A protein surface that mixes aromatic rings with charged side chains poses a double problem: a binder must cover nonpolar patches while leaving each charge either a partner or access to water. The loops of our target, a pentapeptide repeat-containing protein from Chloroflexota, form such a surface.

Target sequence: MCYKIVNNYQTMNKEEKIVKLGKNYINDWIKKNPNKRFDLSNLSFEGVDFSGWRFSKSSFNNSKFINCDFSNSDLSEVSALGVDFTGSKFIKSALYRANLSRSICIDVNFENAWLYRCVFTNSKIINCNFHLAKIQKVRWPVGFRLD

Starting design, a helical minibinder of 75 residues: GIEKLMRLLRENGAKDEERLDEFEKLLEEYQAAKAAGNEAKADAAERKVVAYFEEFRQQGHVNAEIEDEFFKLVQ

Structure prediction before any mutation:
């Protein structure tokens, strides 16, 4: 077994720093910066528990969130252009007016998610669960049909 | 309607009366704007009521019945 050197904070990548800061940091930042977007763009996360985090109005543009858990989170009005959410969960999450244009949603669980006015223009949606989701006024990709 | 939602929120632990009063007022503005066909005013009010509701949810004051009542009002 190879010995692993534990990285200190100064050597952590941006993804690791955000995860370590935790959900209260982002919530506090958003409250102090009501006219700005918290920037989570161009990042890559895998297997991260974001449940209950508040990302309202943040930018996720061009990020990857692979097999991440956003259950019970607030993603209202996030900009998620070109995001890859493959394998992620949004159970009981709020995606009110979230913009997921050009996103990749493969094997995503949106069960009971609040998708009212959510935008999926030009997105890839494959094998996703929308059971009990609130989908009124969702903008779907051309040709997409729910079950 | 609005009265039932506000009662349920208070019963489920919401105690910030200033925030509750603001939320109720915004819900009334939203419904009035929708009834009047004023889309711009309804849209602005909608964003505000959703932001207030999400705050109550994050504070643990929203159960399934409360969600159902809110979604009936905002659709």
């Amino acid at each position: 077994m190879c010995y692993k050197i534990v990285n200190n904070y100064q050597t952590m990548n941006k993804e690791e720093k955000i995860v370590k800061l935790g959900k209260n940091y982002i919530n506090d930042w958003i409250k102090k910066n009501p006219n700005k977007r918290f920037d989570l763009s161009n990042l890559s996360f895998e297997g991260v528990d974001f449940s209950g985090w508040r990302f309202s109005k943040s930018s996720f543009n061009n990020s990857k969130f692979i097999n991440c858990d956003f259950s019970n989170s607030d993603l209202s009005e996030v900009s998620a252009l070109g995001v890859d959410f493959t394998g992620s969960k949004f159970i009981k999450s709020a995606l009110y007016r979230a913009n997921l244009s050009r996103s990749i949603c493969i094997d995503v669980n949106f069960e009971n998610a609040w998708l009212y006015r959510c935008v999926f223009t030009n997105s890839k949606i494959i094998n996703c669960n929308f059971h009990l989701a609130k989908i009124q006024k969702v903008r779907w990709p051309v040709g997409f049909r729910l079950d | 309607g609005i009265e039932k939602l506000m009662r349920l929120l208070r019963e489920n632990g919401a105690k910030d009366e200033e925030r509750l009063d603001e939320f109720e007022k915004l819900l009334e503005e939203y419904q009035a704007a929708k009834a009047a066909g004023n889309e711009a005013k309804a849209d602005a009010a909608e964003r505000k009521v959703v932001a207030y509701f999400e705050e109550f949810r994050q504070q643990g004051h929203v159960n399934a019945e409360i969600e159902d009542e809110f979604f009936k009002l905002v659709q």

None of these binders has been made or tested; all structures and binding effects are computed.

The binder meets the target through helices 3 and 4. Each candidate is built from, and compared with, the best design so far, called the parent. Edits always refer to binder residues.

## Candidate 1: R57→S

For binding to the target, R57→S is predicted to be harmful. R57, in helix 3, only grazes target S73, K92 and A94, yet the serine variant cannot be placed reliably on the target. Such faint contacts do not explain the loss, and the parent stands.

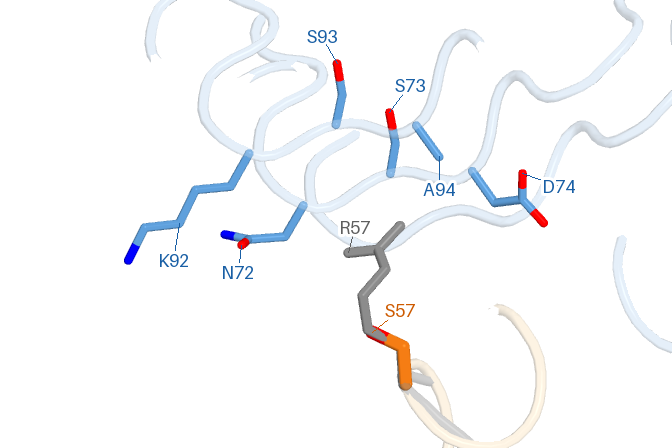
R57→S laid onto the parent's pose, with the old side chain gray, the new one orange and target residues, including S73, K92 and A94, blue. Dashes in these pictures mark polar contacts in a single prediction; the text counts only contacts that most of the models share.

## Candidate 2: R57→P

Binding-wise, the R57→P variant is modelled as impaired. The arginine's glancing contacts again give way to an uncertain binding position. Proline lacks the backbone NH that a helix needs and may distort helix 3, so R57 stays.

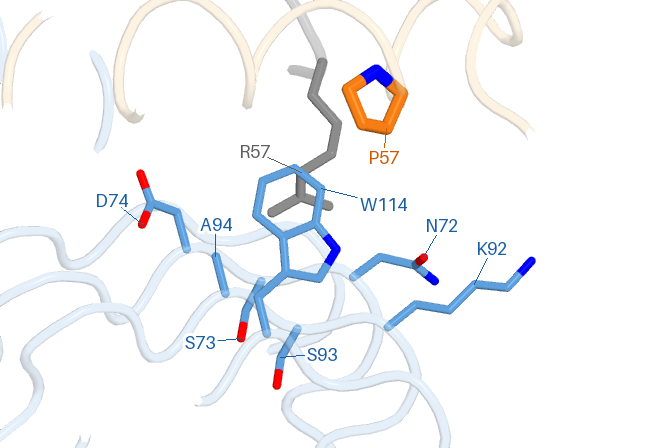
R57→P near target S73, K92, A94 and W114.

## Candidate 3: R57→K

Put simply, with R57→K the binder is expected to stick much as before. Lysine keeps a long, positive side chain and lightly brushes target K92. One marginal contributor seems to replace another, and the edit is not kept.

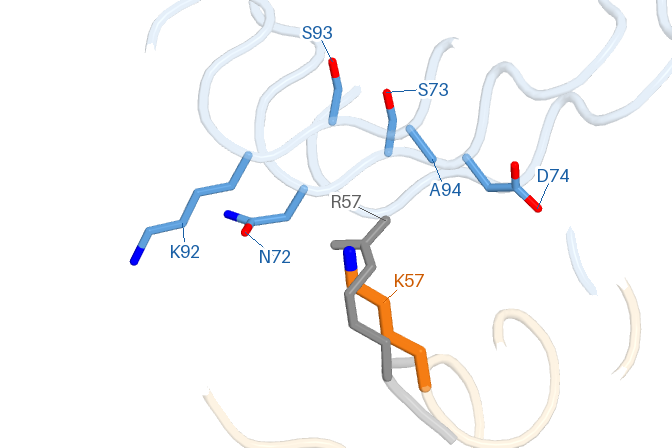
R57→K near target S73, K92 and A94.

## Candidate 4: V50→I

V50→I versus the parent: about equivalent in predicted binding. In helix 3, valine rests against target Y96 and W114, whereas isoleucine keeps only Y96. Target W114 also loses binder F70 but gains F53 and R57, so the changes may cancel. Valine stays.

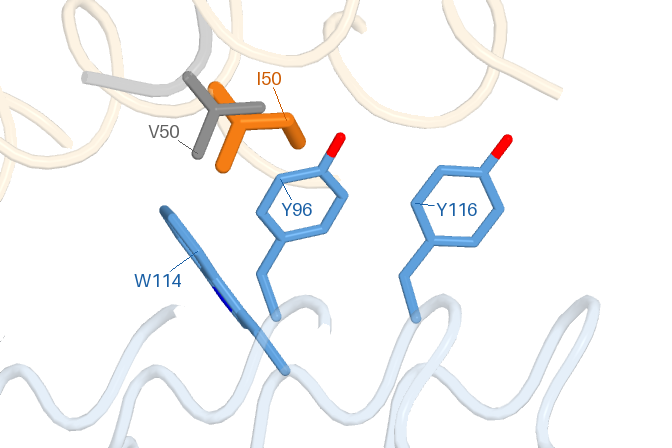
V50→I beside target Y96, W114 and Y116.

## Candidate 5: A35→E

For binding, A35→E is computed to be inconsequential. Neither side chain at this helix 2 position makes a lasting contact with the target, which probably explains the result. Binder Q75 newly meets target Y116 without evident benefit, and the parent stands.

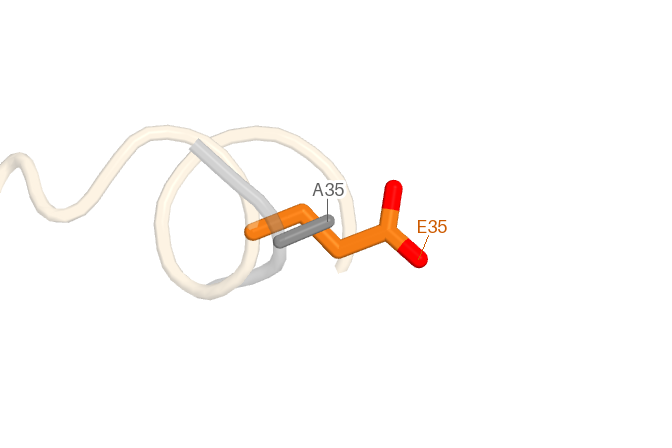
A35→E, with no target residue close enough to draw.

## Candidate 6: F71→R

The F71→R variant is essentially unchanged in modelled binding. F71, in helix 4, lies against target W114 and K134. Arginine keeps these contacts, reaches target A94 and hydrogen-bonds to the K92 backbone. The binder also shifts, pairing its E54 with target R54 while its R47 loses target E77. Gains apparently balance losses, and F71 stays.

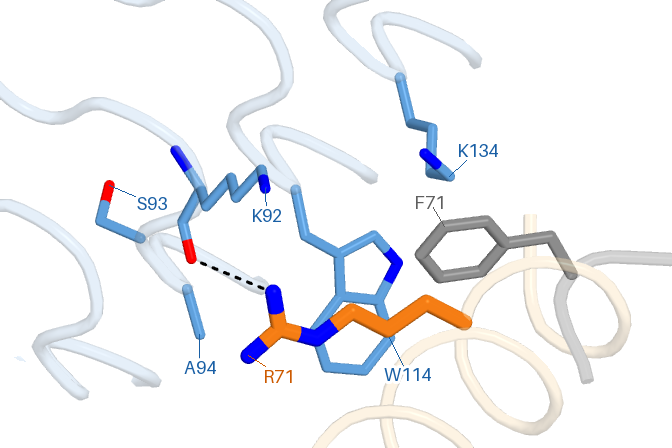
F71→R among target K92, A94, W114 and K134.

## Candidate 7: E54→I

Put simply, E54→I is predicted to make the binder stick more tightly. The helix 3 glutamate presses against target D74, putting like charges together. Isoleucine still touches D74 and adds target A94, so the gain probably combines relief of repulsion with nonpolar packing. Binder Q75 also gains a hydrogen bond to target Q136. This candidate becomes the parent.

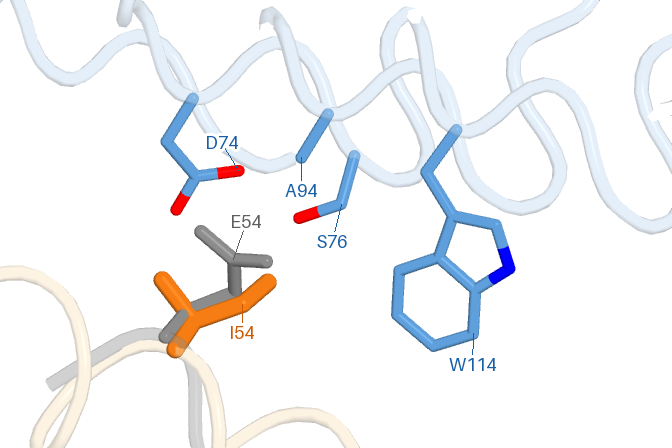
E54→I beside target D74, S76, A94 and W114.

## Candidate 8: D43→T/E55→Q/V74→P/Q75→G

D43→T/E55→Q/V74→P/Q75→G versus the parent: weaker in predicted binding. Helix 3 loses the salt bridges from D43 to target R97 and from E55 to target R54. At the binder's tail, P74 loses valine's faint contact with target Y116, and G75 trades the hydrogen bond to target Q136 for backbone bonds to Y116 and K137. Lost charge pairing is a plausible cause, though no edit is isolated. None is kept.

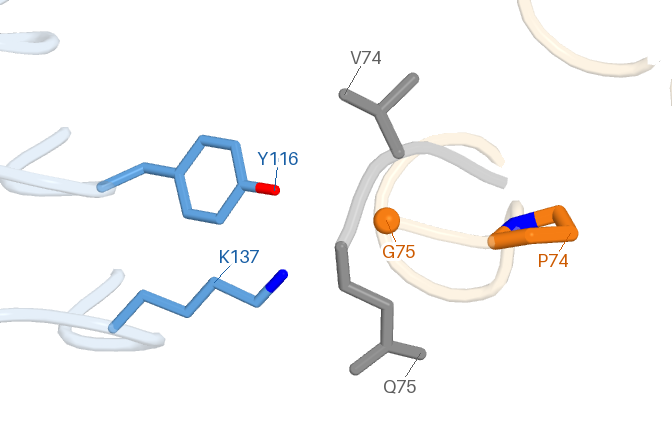
Q75→G and V74→P near target Y116 and K137, with the old binder laid onto the new pose.

## Candidate 9: E46→I/R47→K/D68→F/F71→W

For binding, E46→I/R47→K/D68→F/F71→W is predicted to be very harmful. In the parent's helix 3, E46 pairs with target R97 and R117, and R47 with target E77; in helix 4, D68 and F71 lie by target K134. The variant has no dependable bound arrangement and is dropped. Isoleucine cannot replace the E46 salt bridges, but added aromatic bulk could matter too.

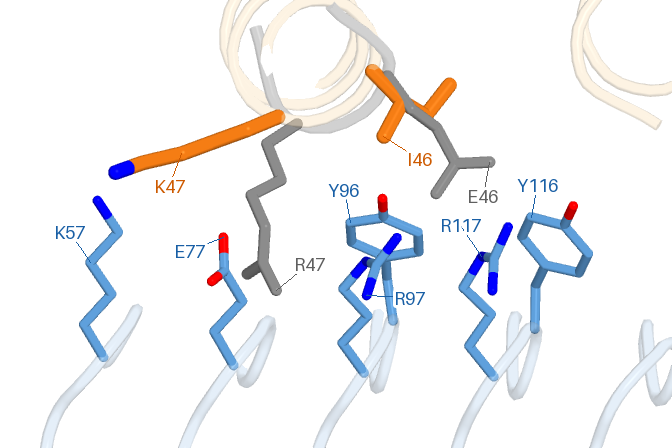
E46→I and R47→K laid onto the parent's pose, near target E77, Y96, R97 and R117.

## Candidate 10: D68→E

Binding-wise, the D68→E variant is computed to be about unchanged. Aspartate only skims target K134, and the longer glutamate finds no stable partner. With the charge conserved, little seems to be at stake, and D68 stays.

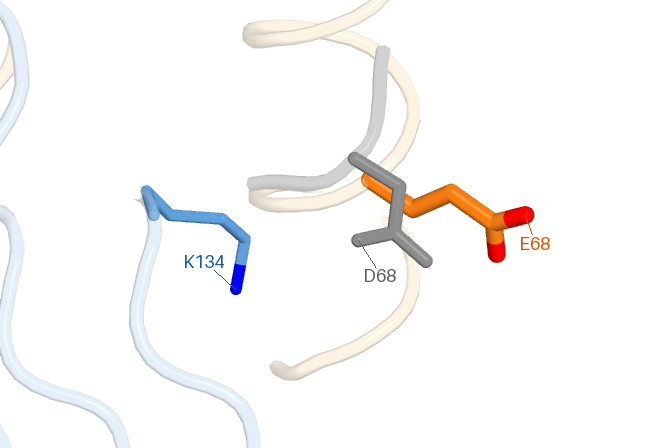
D68→E near target K134.

## Candidate 11: R47→M/I54→E/E55→M/D68→G

With R47→M/I54→E/E55→M/D68→G, the binder is expected to stick far less tightly. The methionines remove the charges that pair with target E77 and R54, glutamate returns beside target D74, and glycine may loosen helix 4. Any of these could contribute, and the modelled complex is too uncertain to show new contacts. The parent stands.

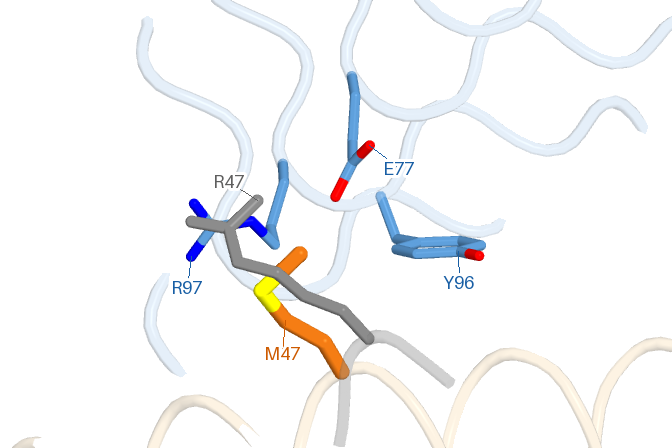
R47→M near target E77, Y96 and R97.

## Candidate 12: D43→W/E46→V/Q58→Y/V74→W

D43→W/E46→V/Q58→Y/V74→W versus the parent: much weaker in predicted binding. The acids facing target R97 and R117 disappear, while large rings replace Q58, which hydrogen-bonds to target R54, and V74, near target Y116. No convincing complex emerges. Unpaired arginines and crowding are both possible causes, and the set is discarded.

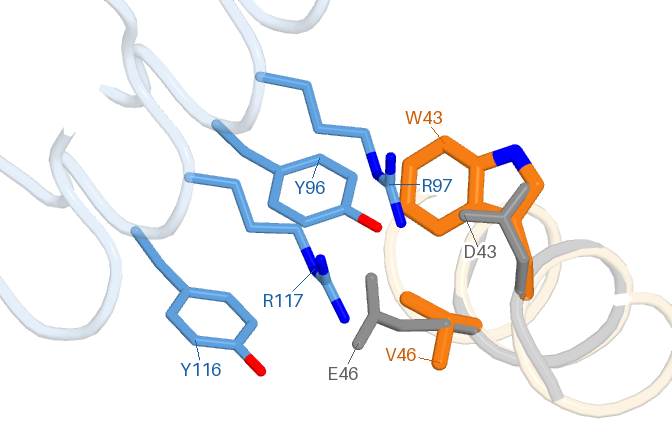
E46→V and D43→W laid onto the parent's pose, near target Y96, R97, Y116 and R117.

## Candidate 13: E46→M

For binding, E46→M is modelled as harmful. Glutamate hydrogen-bonds to target Y96 and Y116 and forms salt bridges with R97 and R117. Methionine lies against the tyrosines but makes none of those polar bonds, and binder E55 also loses target R54. This single edit suggests that packing cannot substitute for the carboxylate, so E46 stays.

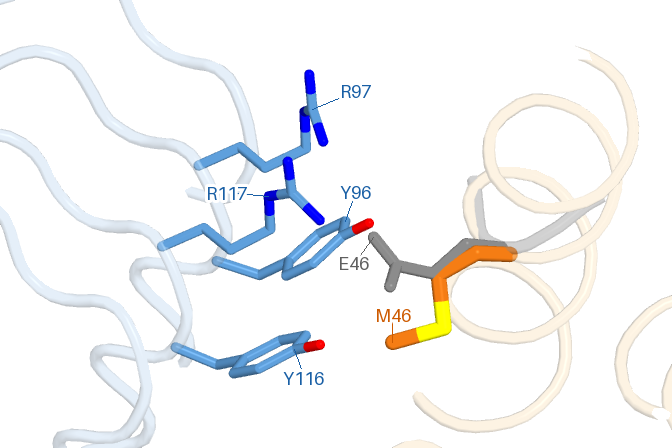
E46→M among target Y96, R97, Y116 and R117.

## Candidate 14: R47→E

Binding-wise, the R47→E variant is predicted to be impaired. R47 pairs with target E77 while resting against the like-charged R97. Reversing its charge might seem to suit R97, but the glutamate instead sits near E77, probably turning attraction into repulsion. Binder D43 also switches from target R97 to R117. The edit is dropped.

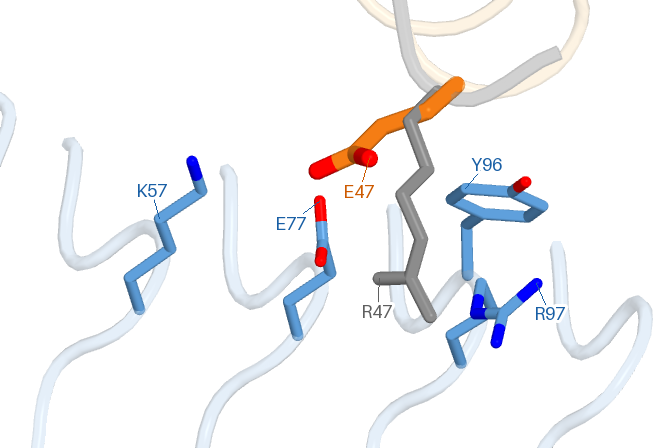
R47→E near target K57, E77, Y96 and R97.

## Candidate 15: Q58→M

Put simply, Q58→M is expected to tighten the binder's hold. In helix 3, glutamine touches and hydrogen-bonds to target R54. Methionine gives up that bond but spreads across target G52, R54 and D74, and the broader fit may outweigh a bond that water can replace. Elsewhere, binder D68 gains a salt bridge to target K134, while Q75 loses its bond to target Q136. This candidate becomes the parent.

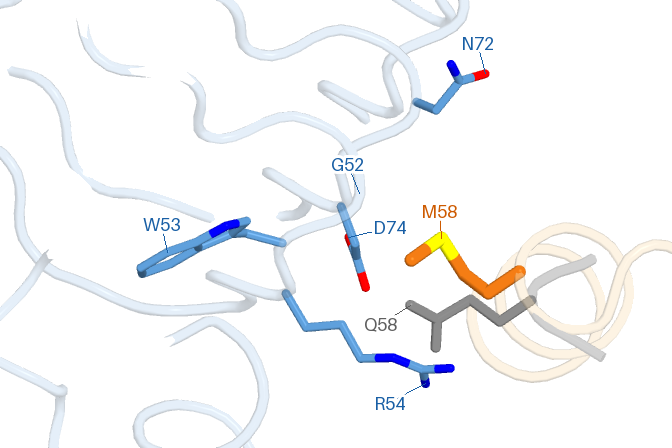
Q58→M beside target G52, W53, R54 and D74.

## Candidate 16: R47→T

R47→T versus the parent: weaker in computed binding. The short threonine scarcely reaches target E77, Y96 and R97, and binder D43 again moves from target R97 to R117. Since a neutral replacement also costs binding, arginine's salt bridge to E77 and its reach appear useful in themselves. R47 stays.

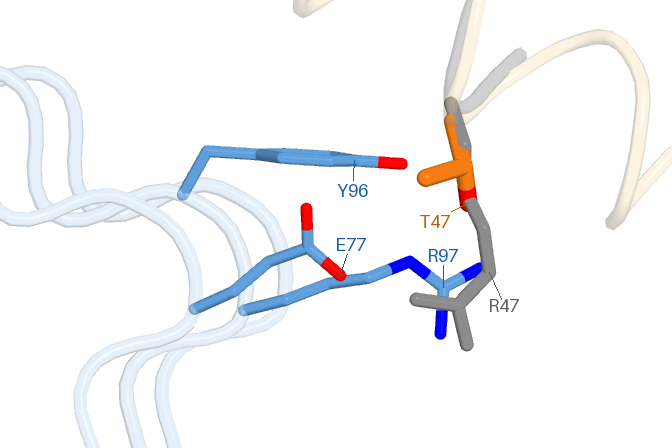
R47→T near target E77, Y96 and R97.

## Candidate 17: V50→F

For binding, V50→F is predicted to be highly beneficial. In this parent valine touches only target Y96, while phenylalanine spans Y96 and Y116. Binder F71 and the V74 backbone also engage Y116, although E46 loses its hydrogen bond there. Since isoleucine made little difference earlier, the ring's size and flat shape probably matter more than hydrophobicity alone. F50 is carried forward.

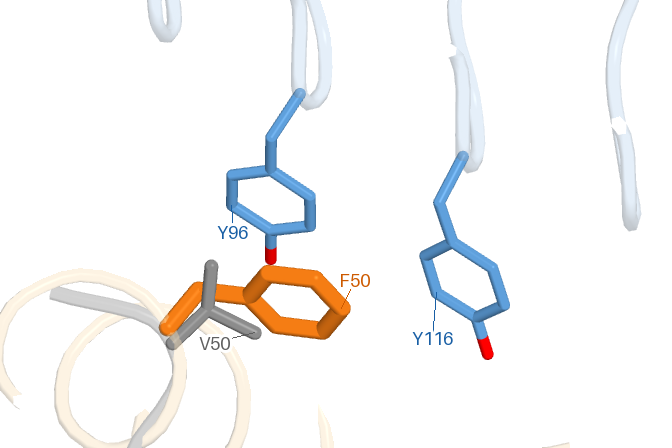
V50→F beside target Y96 and Y116.

## Candidate 18: E46→F

Binding-wise, the E46→F variant is modelled as severely impaired. The ring contacts target Y96 and Y116 but forfeits the hydrogen bond to Y96 and the salt bridges to R97 and R117. Binder F50 also exchanges target Y116 for W114. As with methionine, a nonpolar group seems a poor match for the neighbouring arginines, and E46 stays.

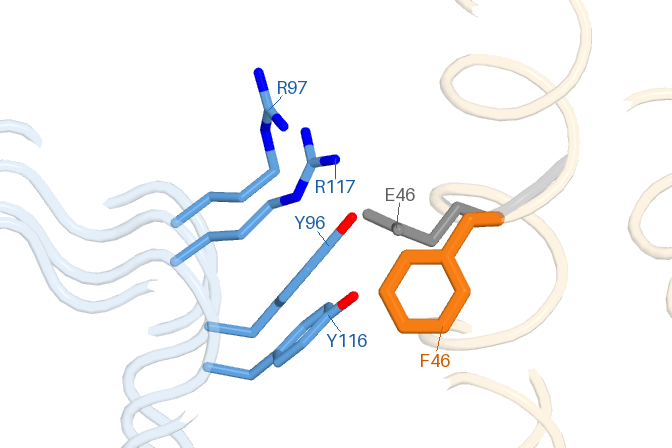
E46→F among target Y96, R97, Y116 and R117.

## Candidate 19: K15→S/R57→S/E67→V/V74→M

Together, K15→S/R57→S/E67→V/V74→M are predicted to make the binder stick more tightly. Loop position 15 has no lasting target contact before or after. S57 keeps touching target W114 but loses arginine's hydrogen bonds to the K92 and S93 backbone. In helix 4, V67 gives up glutamate's hydrogen bond to target W114 while still lying against W114 and K134, and M74 preserves valine's packing and backbone bond to target Y116.

A less polar setting for W114 may help, but the contacts do not clearly explain the gain, and no single edit can be credited. R57→S alone is unfavorable in the starting design, so its cost here is either absent or outweighed. All four edits are kept.

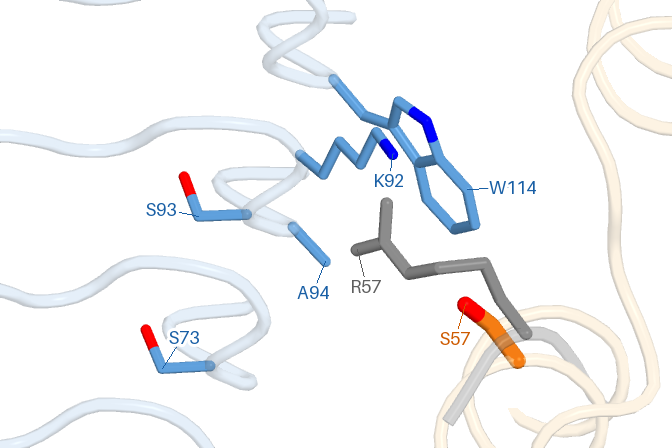
R57→S near target K92, S93, A94 and W114.

## What this target asks of a binder

The best design is candidate 19, which carries K15→S/V50→F/E54→I/R57→S/Q58→M/E67→V/V74→M. Its interface is modelled with confidence, and its predicted binding is far better than that of the starting design.

Final sequence: GIEKLMRLLRENGASDEERLDEFEKLLEEYQAAKAAGNEAKADAAERKVFAYFIEFSMQGHVNAEIVDEFFKLMQ

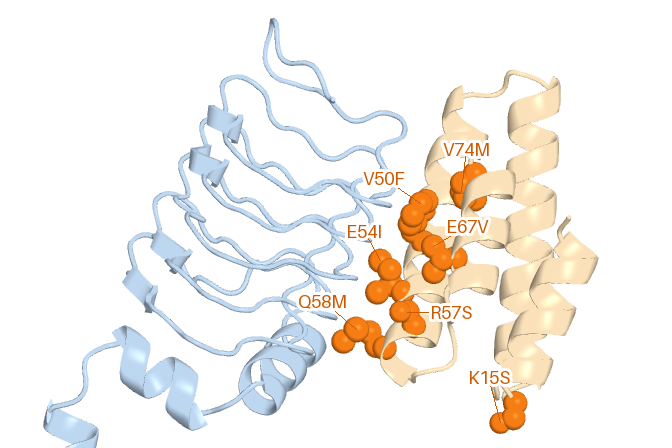
The final complex, with the target pale blue, the binder pale orange and side chains that differ from the start as orange spheres.

The predictions favor a helix 3 with a charged stretch followed by a largely nonpolar face. Among the charges, binder E46 pairs with target R97 and R117, and binder R47 with target E77. Binder D43 and E55 add salt bridges to target R97 and R54, respectively, though neither is edited alone.

On the nonpolar face, they favor an aromatic ring at 50 across target Y96 and Y116, isoleucine at 54 by target D74 and A94, and flexible methionine at 58 over target G52, R54 and D74. In helix 4, binder V67, F71 and M74 cover the patch formed by target W114, Y116 and K134, but the evidence for these particular side chains is weaker, and arginine at 71 does about as well in the starting design.

The predictions argue against a nonpolar residue at 46, a short or acidic one at 47, an acid at 54 and proline at 57. Placement is the central lesson: phenylalanine brings a large predicted gain at 50 and a large predicted loss at 46, just one helical turn away.